# Shaping an antibody interface against a phage head-tail connector protein

The surface this antibody covers is mostly helical, with hydrophobic side chains lying beside polar ones and a charged loop. It belongs to a phage gp6-like head-tail connector protein from Pseudomonadota. The binder is an Fv, numbered sequentially along each chain.

Target sequence: MTVIDIDVAMQHLRAECEDKSYVTLVLEAAEDNAMQFLNRFFYADTDSMAAAVLDGSAGGAPMLINPSVRAACLLIAGMLYNSREDAVTGTTVSELPQGSRSLLMPYRVGLGV

Starting design: VH: QVQLVQSGAEVKKPGSSVKVSCKASGGTFSTASISWVRQAPGQGLEYLGWIIVMFGFTKYNEKFKGRVTITADKSTSTAYMELSSLRSEDTAVYYCARDTDLLIDYDPLAYWGQGTMVTVSS VL: DVVMTQSPLSLPVTLGQPASISCRSSQSLVGDGGNNFLYWFQQRPGQSPRRLIYKASNRASGVPDRFSGSGSGTDFTLKISRVEAEDVGVYYCMQSFRSLFTFGQGTKLEIK

Computed backbone of the complex, before any changes:
């Protein structure tokens, strides 16, 4: 289950429909990496965020996804998608594409400010 | 605003190669996808291929059977299309085009260059 | 390859009258999210193409509201409610559902 519309990711990656299950995996990984960097969860809409708050899964600083976070996730997904034939496995916060860090930084919490 | 400025017109002999440049300004070039499209005189649009700049990943129209090479140079924000083994049928206007910015909904061919006329004659 | 077929290929229209251009694809252009990856471009004489309609029915910025797109799956239509002199040119549909994009043949709109 992805926060970002899978069609948007498919178009961004120029992926074929036959690769949709792999693109879904990559997008889920990208969203997880972005949430780890932000130190917060993000949601597609107010209904899904409200449900997560009520069930206690939203943590202390839930947010709605915005164009900057979406763009960062798509950059991360592109990096992961392009590396599927490489020996590289997994992506940590320190390995995020430089453009993605700049897009996420304004929304990051837990830095003492 | 995104702007795409292409290199000037070229006259080439059959059997030679041409390399057309497309310099981008505005937006973020490294995250762009650049497409190349041509139009023979009095004819329709024909898609040549594309590059995803960040990763150098390309795809080409099989009609050209390896005669087309698309590259990008991030340091100069310039994409290139090279067509080899030119024939008279390759006489056309060659356009570069770019997708919308990553911060906007992703849609192809949102911004177009002015076109580059390539004439192949003996 | 996805084959895009336009009709008519030549469209003479009287100023102020409506115009309609059909585009048919050899396969469905609907993604799982329900978007139709079908685009319309206008090329005025001597100019580069410009995007008119994205995702079948959405007008690009700066496009007059007399232009509208409709359709889904394999059958799409571009309509101009009242043709104006500046609408002269060639109109192309294009699909981006498959990674190698393809254009229709073009429809030349002329004022008679």
């Amino acid at each position: 289950m992805t926060v970002i519309d899978i069609d948007v990711a498919m178009q961004h990656l120029r992926a074929e429909c036959e690769d949709k299950s792999y693109v879904t995996l990559v997008l889920e990984a990208a969203e997880d990496n972005a949430m780890q960097f932000l130190n917060r969860f993000f949601y597609a809409d107010t209904d899904s965020m409200a449900a997560a708050v009520l069930d206690g899964s939203a943590g202390g600083a839930p947010m709605l996804i915005n164009p900057s976070v979406r763009a960062a996730c798509l950059l991360i997904a592109g990096m992961l998608y392009n590396s599927r034939e490489d020996a590289v496995t997994g992506t940590t916060v320190s390995e995020l594409p430089q453009g993605s860090r700049s897009l996420l930084m304004p929304y990051r919490v837990g830095l003492g400010v | 605003q995104v702007q795409l400025v292409q290199s000037g017109a070229e006259v080439k002999k059959p059997g030679s190669s041409v390399k057309v440049s497309c310099k981008a300004s505005g937006g973020t070039f490294s995250t762009a996808s650049i497409s190349w499209v041509r139009q023979a005189p009095g004819q329709g649009l024909e898609y040549l291929g594309w590059i995803i700049v960040m990763f150098g990943f390309t795809k080409y129209n099989e009609k050209f059977k390896g005669r087309v090479t698309i590259t990008a140079d991030k340091s100069t924000s310039t994409a290139y299309m090279e067509l080899s083994s030119l024939r008279s049928e390759d006489t056309a206007v060659y356009y570069c085009a770019r997708d919308t910015d990553l911060l906007i909904d992703y849609d192809p061919l949102a911004y177009w260059g002015q076109g580059t006329m390539v004439t192949v004659s003996s | 390859d996805v084959v895009m077929t336009q009709s008519p290929l030549s469209l003479p229209v009287t100023l102020g009258q409506p115009a309609s251009i059909s585009c048919r694809s050899s396969q469905s252009l609907v993604g799982d999210g329900g978007n139709n990856f079908l685009y319309w471009f206008q090329q005025r004489p001597g100019q580069s193409p410009r995007r008119l309609i994205y995702k079948a029915s959405n007008r690009a910025s700066g496009v007059p509201d007399r232009f509208s797109g409709s359709g889904s799956g394999t059958d799409f239509t571009l309509k101009i409610s009242r043709v104006e002199a500046e609408d002269v040119g060639v109109y192309y549909c294009m699909q981006s559902f498959r990674s190698l994009f393809t254009f229709g043949q073009g429809t030349k709109l002329e004022i008679k």

All structures and outcomes here are computed rather than measured, so real binding may differ.

## Trial 1: Heavy-chain F55->S + F57->R

In the starting design, heavy-chain F55 in CDR-H2 rests against target G78, M79 and N82, while F57 only grazes N82. The pair of swaps is predicted to be highly favorable for binding and gives the new working design.

The small serine keeps only N82, but the arginine hydrogen-bonds to the backbone of target L13 and lies against Y81. Its long reach and polar tip probably suit this site, although this trial alone cannot separate the swaps.

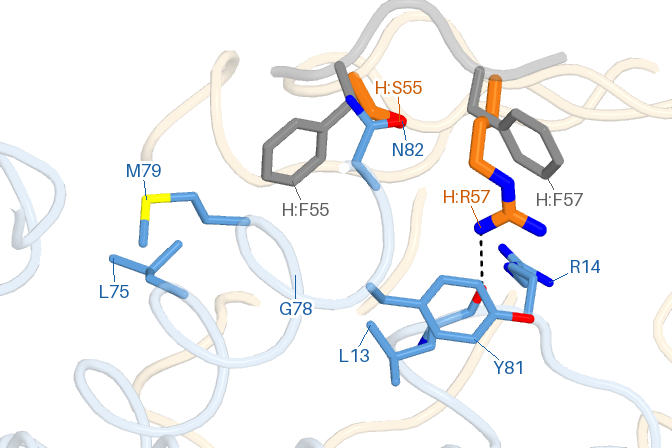
Heavy-chain F55->S + F57->R near target L13, Y81 and N82, with old side chains gray, new ones orange and target residues blue. Throughout, dashed lines are the polar contacts of just the one model drawn; a bond that most other predictions lack is treated as absent in the text.

## Trial 2: Light-chain N35->K + F101->D

Light-chain N35 in CDR-L1 hydrogen-bonds to target D5 and D7, and F101 in CDR-L3 leans on target R14. Once these swaps are introduced, predicted binding is neither tighter nor weaker, so the working design stands.

The lysine forms a salt bridge with target D5 and touches V8, while the aspartate pairs with R14. However, light-chain G33 and G34 lose their backbone hydrogen bonds to target D7. The new charge pairs may simply offset what is lost.

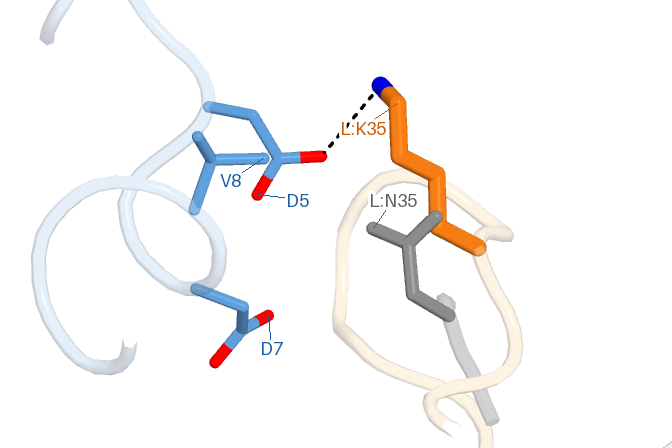
Light-chain N35->K beside target D5, D7 and V8.

## Trial 3: Light-chain G31->N + S99->Y

Light-chain G31 lies at the fringe of target D7. S99, in CDR-L3, touches target R14 and hydrogen-bonds to E16 through both backbone and side chain. The model says these swaps weaken the interface, and they are dropped.

The asparagine remains peripheral. The tyrosine spreads over target R14, A15 and E16 but keeps only the backbone bond, and heavy-chain K59 loses its salt bridge to E16. A bulky ring seems to disturb the polar contacts around this loop.

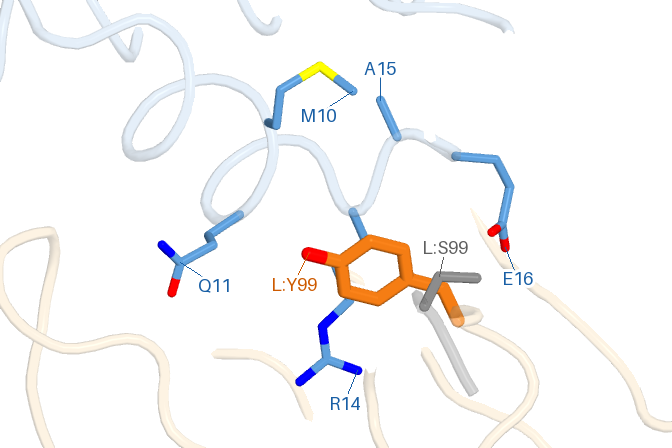
Light-chain S99->Y with target R14, A15 and E16.

## Trial 4: Heavy-chain L103->V + light-chain S99->W

Heavy-chain L103 in CDR-H3 skims the target around P67 and A71, while light-chain S99 engages target R14 and E16. The combination is predicted to be unfavorable for binding and is not kept.

The valine stays marginal, and the tryptophan finds no stable contact, giving up the serine's bonds to target E16. Together with the tyrosine result, this suggests that light-chain position 99 suits a small polar residue, though neither aromatic is tested alone.

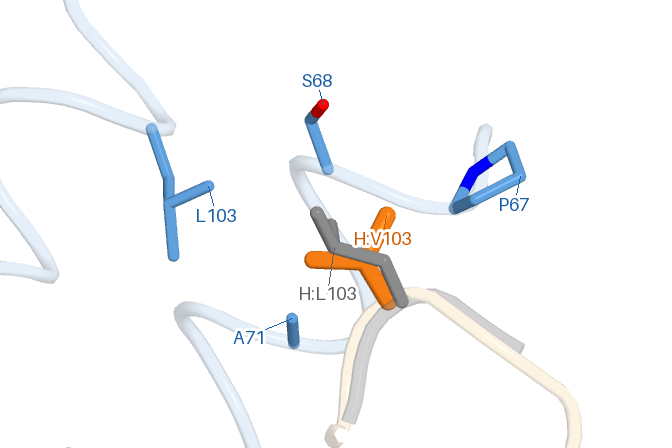
Heavy-chain L103->V near target P67, S68, A71 and L103.

## Trial 5: Heavy-chain S55->F

Heavy-chain S55 touches only target N82. Once phenylalanine returns, the antibody is expected to bind more tightly, and this becomes the working design.

The ring again covers target G78, M79 and N82. Glycine leaves an open patch on a helix, which a broad hydrophobic side chain plausibly fills better than serine. The design now differs from the start only by heavy-chain F57->R, so that swap accounts for the net predicted gain so far.

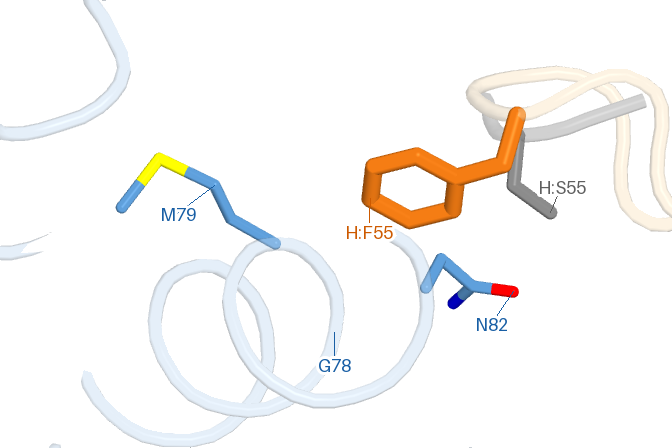
Heavy-chain S55->F with target G78, M79 and N82.

## Trial 6: Heavy-chain M54->W + F55->Q

Heavy-chain M54 sits on target L75, beside the patch from G78 to N82 that F55 covers. According to the model, these swaps weaken the interface, so the working design is unchanged.

The tryptophan reaches target H12, L75 and G78. The glutamine hydrogen-bonds to the G78 backbone and touches N82, but lets go of M79. As with serine, a polar residue may be a poor substitute for the ring, although the tryptophan's bulk could also contribute.

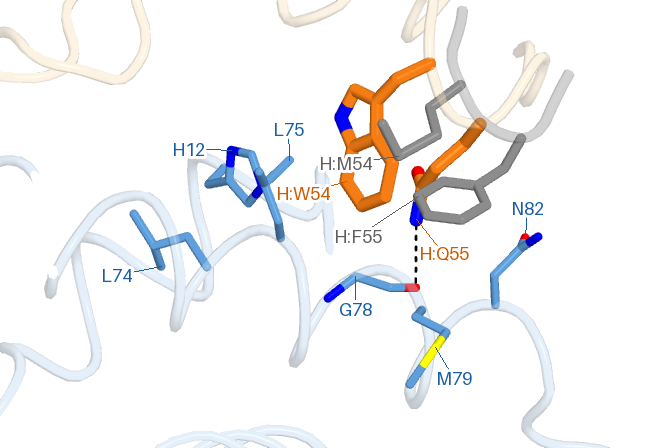
Heavy-chain M54->W + F55->Q near target H12, L75, G78, M79 and N82.

## Trial 7: Heavy-chain L102->V + light-chain D32->K

Heavy-chain L102 in CDR-H3 nestles among target H12, A71, L74 and L75. Light-chain D32 makes a salt bridge with target K20 and a backbone hydrogen bond to D7. The swaps are computed to be unfavorable for binding and are set aside.

The shorter valine loses target L75, as does heavy-chain M54. The lysine keeps the backbone bond but cannot pair with the positively charged target K20. Thinner hydrophobic packing, the charge reversal or both could explain the decline.

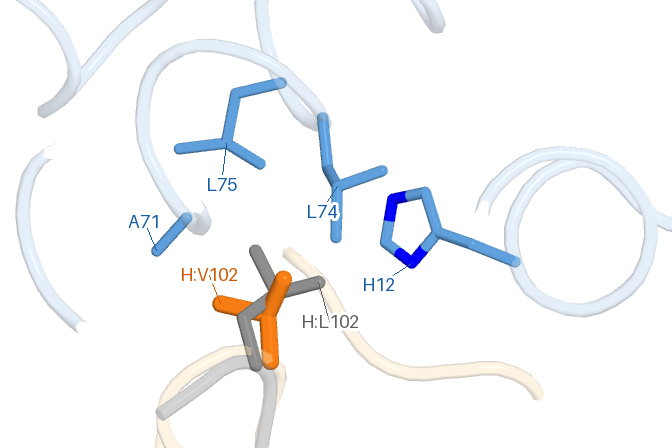
Heavy-chain L102->V among target H12, A71, L74 and L75.

## Trial 8: Light-chain G33->S

Light-chain G33 in CDR-L1 makes a backbone hydrogen bond to target D7. With serine introduced, modelled binding is about as tight as before, and the working design retains glycine.

The serine preserves that bond and adds a hydrogen bond to target D5. Meanwhile, light-chain N35 loses a bond to target D7, and light-chain D32 comes close to that like-charged residue. The gain and the costs appear to cancel.

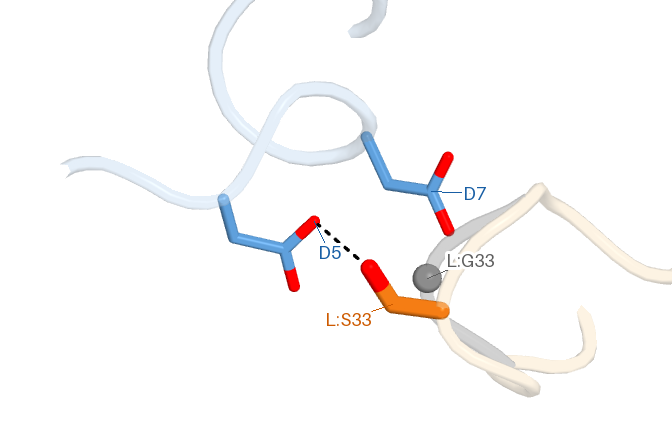
Light-chain G33->S beside target D5 and D7.

## Trial 9: Heavy-chain S33->N + I104->E

Heavy-chain S33 in CDR-H1 only brushes target R14, and I104 in CDR-H3 has no lasting contact with the target. The model says these swaps strengthen the interface, and both enter the working design.

The asparagine hydrogen-bonds to the backbone of target H12, while the glutamate just reaches R70. Target R14 also gains hydrogen bonds from heavy-chain S35 and framework Y47, along with a salt bridge from heavy-chain D99. A better-organized polar pocket is the likely benefit, but neither swap can claim it alone.

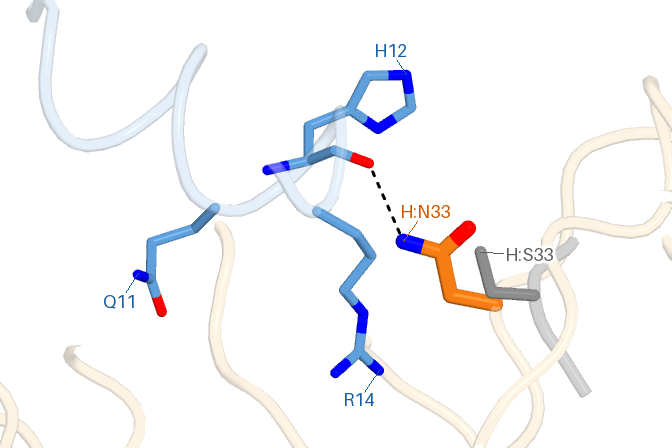
Heavy-chain S33->N with target Q11, H12 and R14.

## Trial 10: Light-chain G34->A + F97->L

Light-chain G34 makes a backbone hydrogen bond to target D7, and F97 in CDR-L3 lies against target C17. The pair is predicted to be neutral for binding and is not carried forward.

The alanine makes no persistent contact, the leucine merely skims target Q11 and E16, and light-chain N35 loses part of its hold on target D7. The contacts do not explain why these losses cost so little.

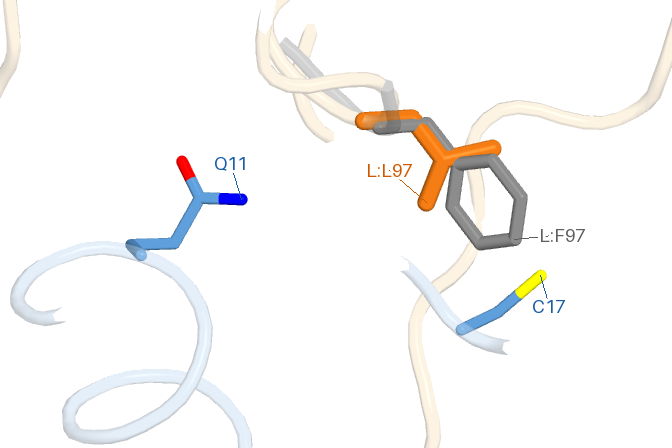
Light-chain F97->L near target Q11 and C17.

## Trial 11: Light-chain G34->H + F101->E

Light-chain G34 bonds to target D7, while the F101 ring flanks target R14. Once these swaps are made, the antibody becomes a weaker binder in the prediction, so the working design stays.

The histidine has no settled partner. The glutamate forms a salt bridge with target R14, but heavy-chain D99 loses its own, and heavy-chain N33 loses its bond to target H12. Since aspartate at light-chain position 101 is tolerated in trial 2, negative charge alone is an unlikely cause. The glutamate may compete with the present network, or the histidine may fit poorly.

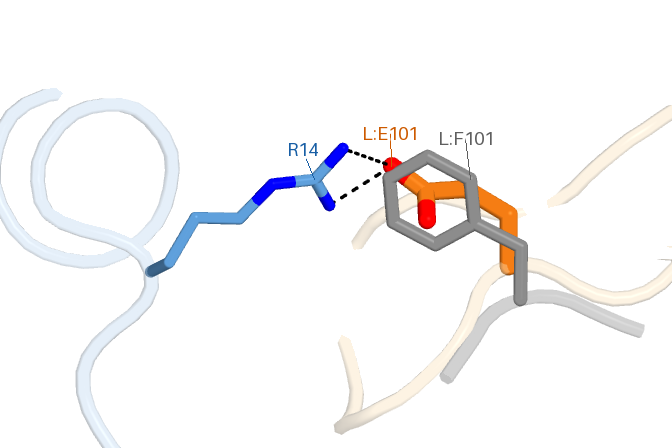
Light-chain F101->E beside target R14.

## Trial 12: Heavy-chain R57->K

Heavy-chain R57 hydrogen-bonds to target N82 and the L13 backbone, and rests on Y81. The model says lysine leaves the strength of the interface essentially intact, and the working design keeps arginine.

The lysine only grazes target Y81 and N82, so the arginine's particular bonds seem dispensable. Its advantage over phenylalanine may instead come from what it shares with lysine: a flexible, positively charged side chain.

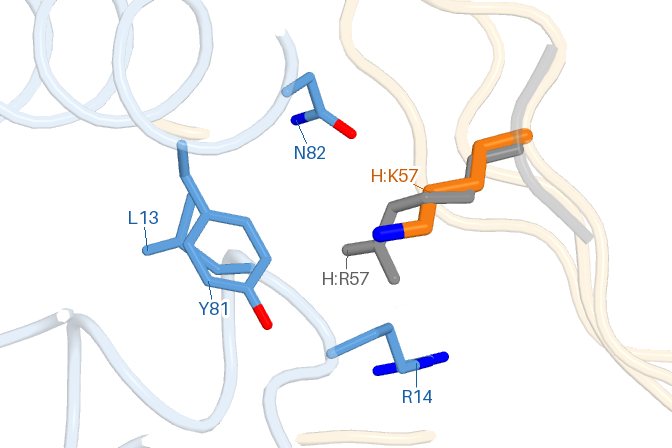
Heavy-chain R57->K with target L13, R14, Y81 and N82.

## Trial 13: Heavy-chain D105->Q + light-chain D32->Q

Heavy-chain D105 in CDR-H3 forms a salt bridge with target R70, as light-chain D32 does with target K20. These swaps are expected to be neutral for binding and are not adopted.

The salt bridges disappear, though the light-chain glutamine still touches target K20 and keeps the backbone bond to D7. Such charge pairs may contribute little because water competes for them. Light-chain position 32 thus appears to tolerate losing its charge, while reversing it remains suspect.

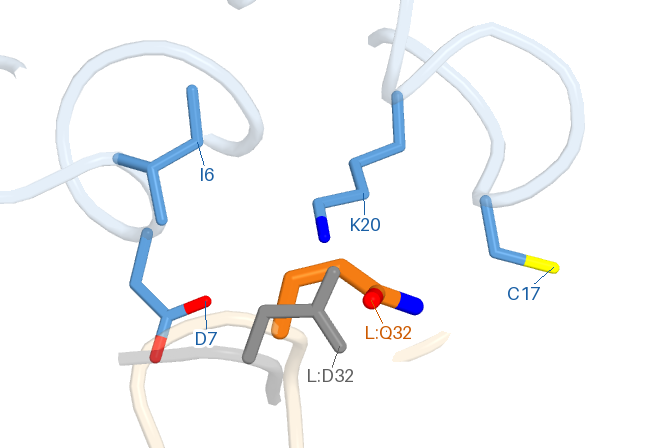
Light-chain D32->Q near target I6, D7, C17 and K20.

## Trial 14: Heavy-chain S35->I + L103->F

Heavy-chain S35 hydrogen-bonds to target R14, and heavy-chain L103 sits loosely near target P67 and A71. Once these swaps are introduced, predicted binding becomes much weaker, and they are rejected.

The phenylalanine settles against target P67, S68, A71 and L103, but the isoleucine has no hydroxyl to offer R14. Heavy-chain Y47 and D99 also lose their bonds to that arginine, and heavy-chain D105 parts from target R70. Disruption of the polar pocket probably outweighs the added packing, although the ring may itself displace CDR-H3.

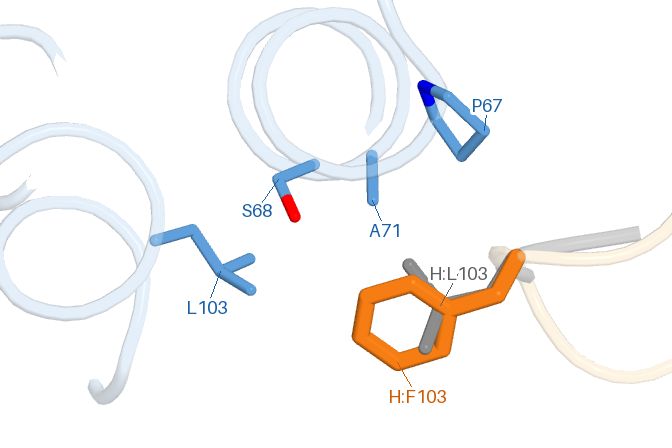
Heavy-chain L103->F with target P67, S68, A71 and L103.

## What this target asks of a binder

The best design of the series comes from trial 9. It carries heavy-chain S33->N + F57->R + I104->E, has a confidently modelled interface, and is predicted to bind far better than the start.

Final design: VH: QVQLVQSGAEVKKPGSSVKVSCKASGGTFSTANISWVRQAPGQGLEYLGWIIVMFGRTKYNEKFKGRVTITADKSTSTAYMELSSLRSEDTAVYYCARDTDLLEDYDPLAYWGQGTMVTVSS VL: DVVMTQSPLSLPVTLGQPASISCRSSQSLVGDGGNNFLYWFQQRPGQSPRRLIYKASNRASGVPDRFSGSGSGTDFTLKISRVEAEDVGVYYCMQSFRSLFTFGQGTKLEIK

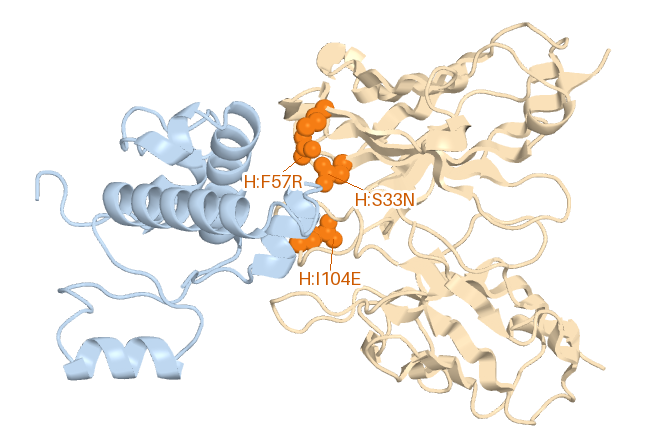
The whole final complex, with the target pale blue, the binder pale orange and side chains that differ from the start as orange spheres.

The predictions favor enclosing target R14, with heavy-chain S35, Y47 and D99 as polar partners and heavy-chain W50 and light-chain F101 as aromatic walls. Nearby, heavy-chain N33 bonds to the target backbone. Along the target helix from A71 to N82, they favor hydrophobic cover from heavy-chain M54, F55 and L102, bordered by arginine or lysine at heavy-chain position 57. Target E16 appears best served by a small hydrogen-bonding residue at light-chain position 99.

The CDR-L1 contacts around target D7 tolerate several swaps without predicted gain, and the salt bridges to target K20 and R70 seem optional. The clearest thing to avoid is trading the heavy-chain F55 ring for a small polar side chain. Paired swaps also argue, less directly, against large aromatics at light-chain position 99, a shorter side chain at heavy-chain position 102, and hydrophobic bulk or competing charge within the pocket that holds target R14.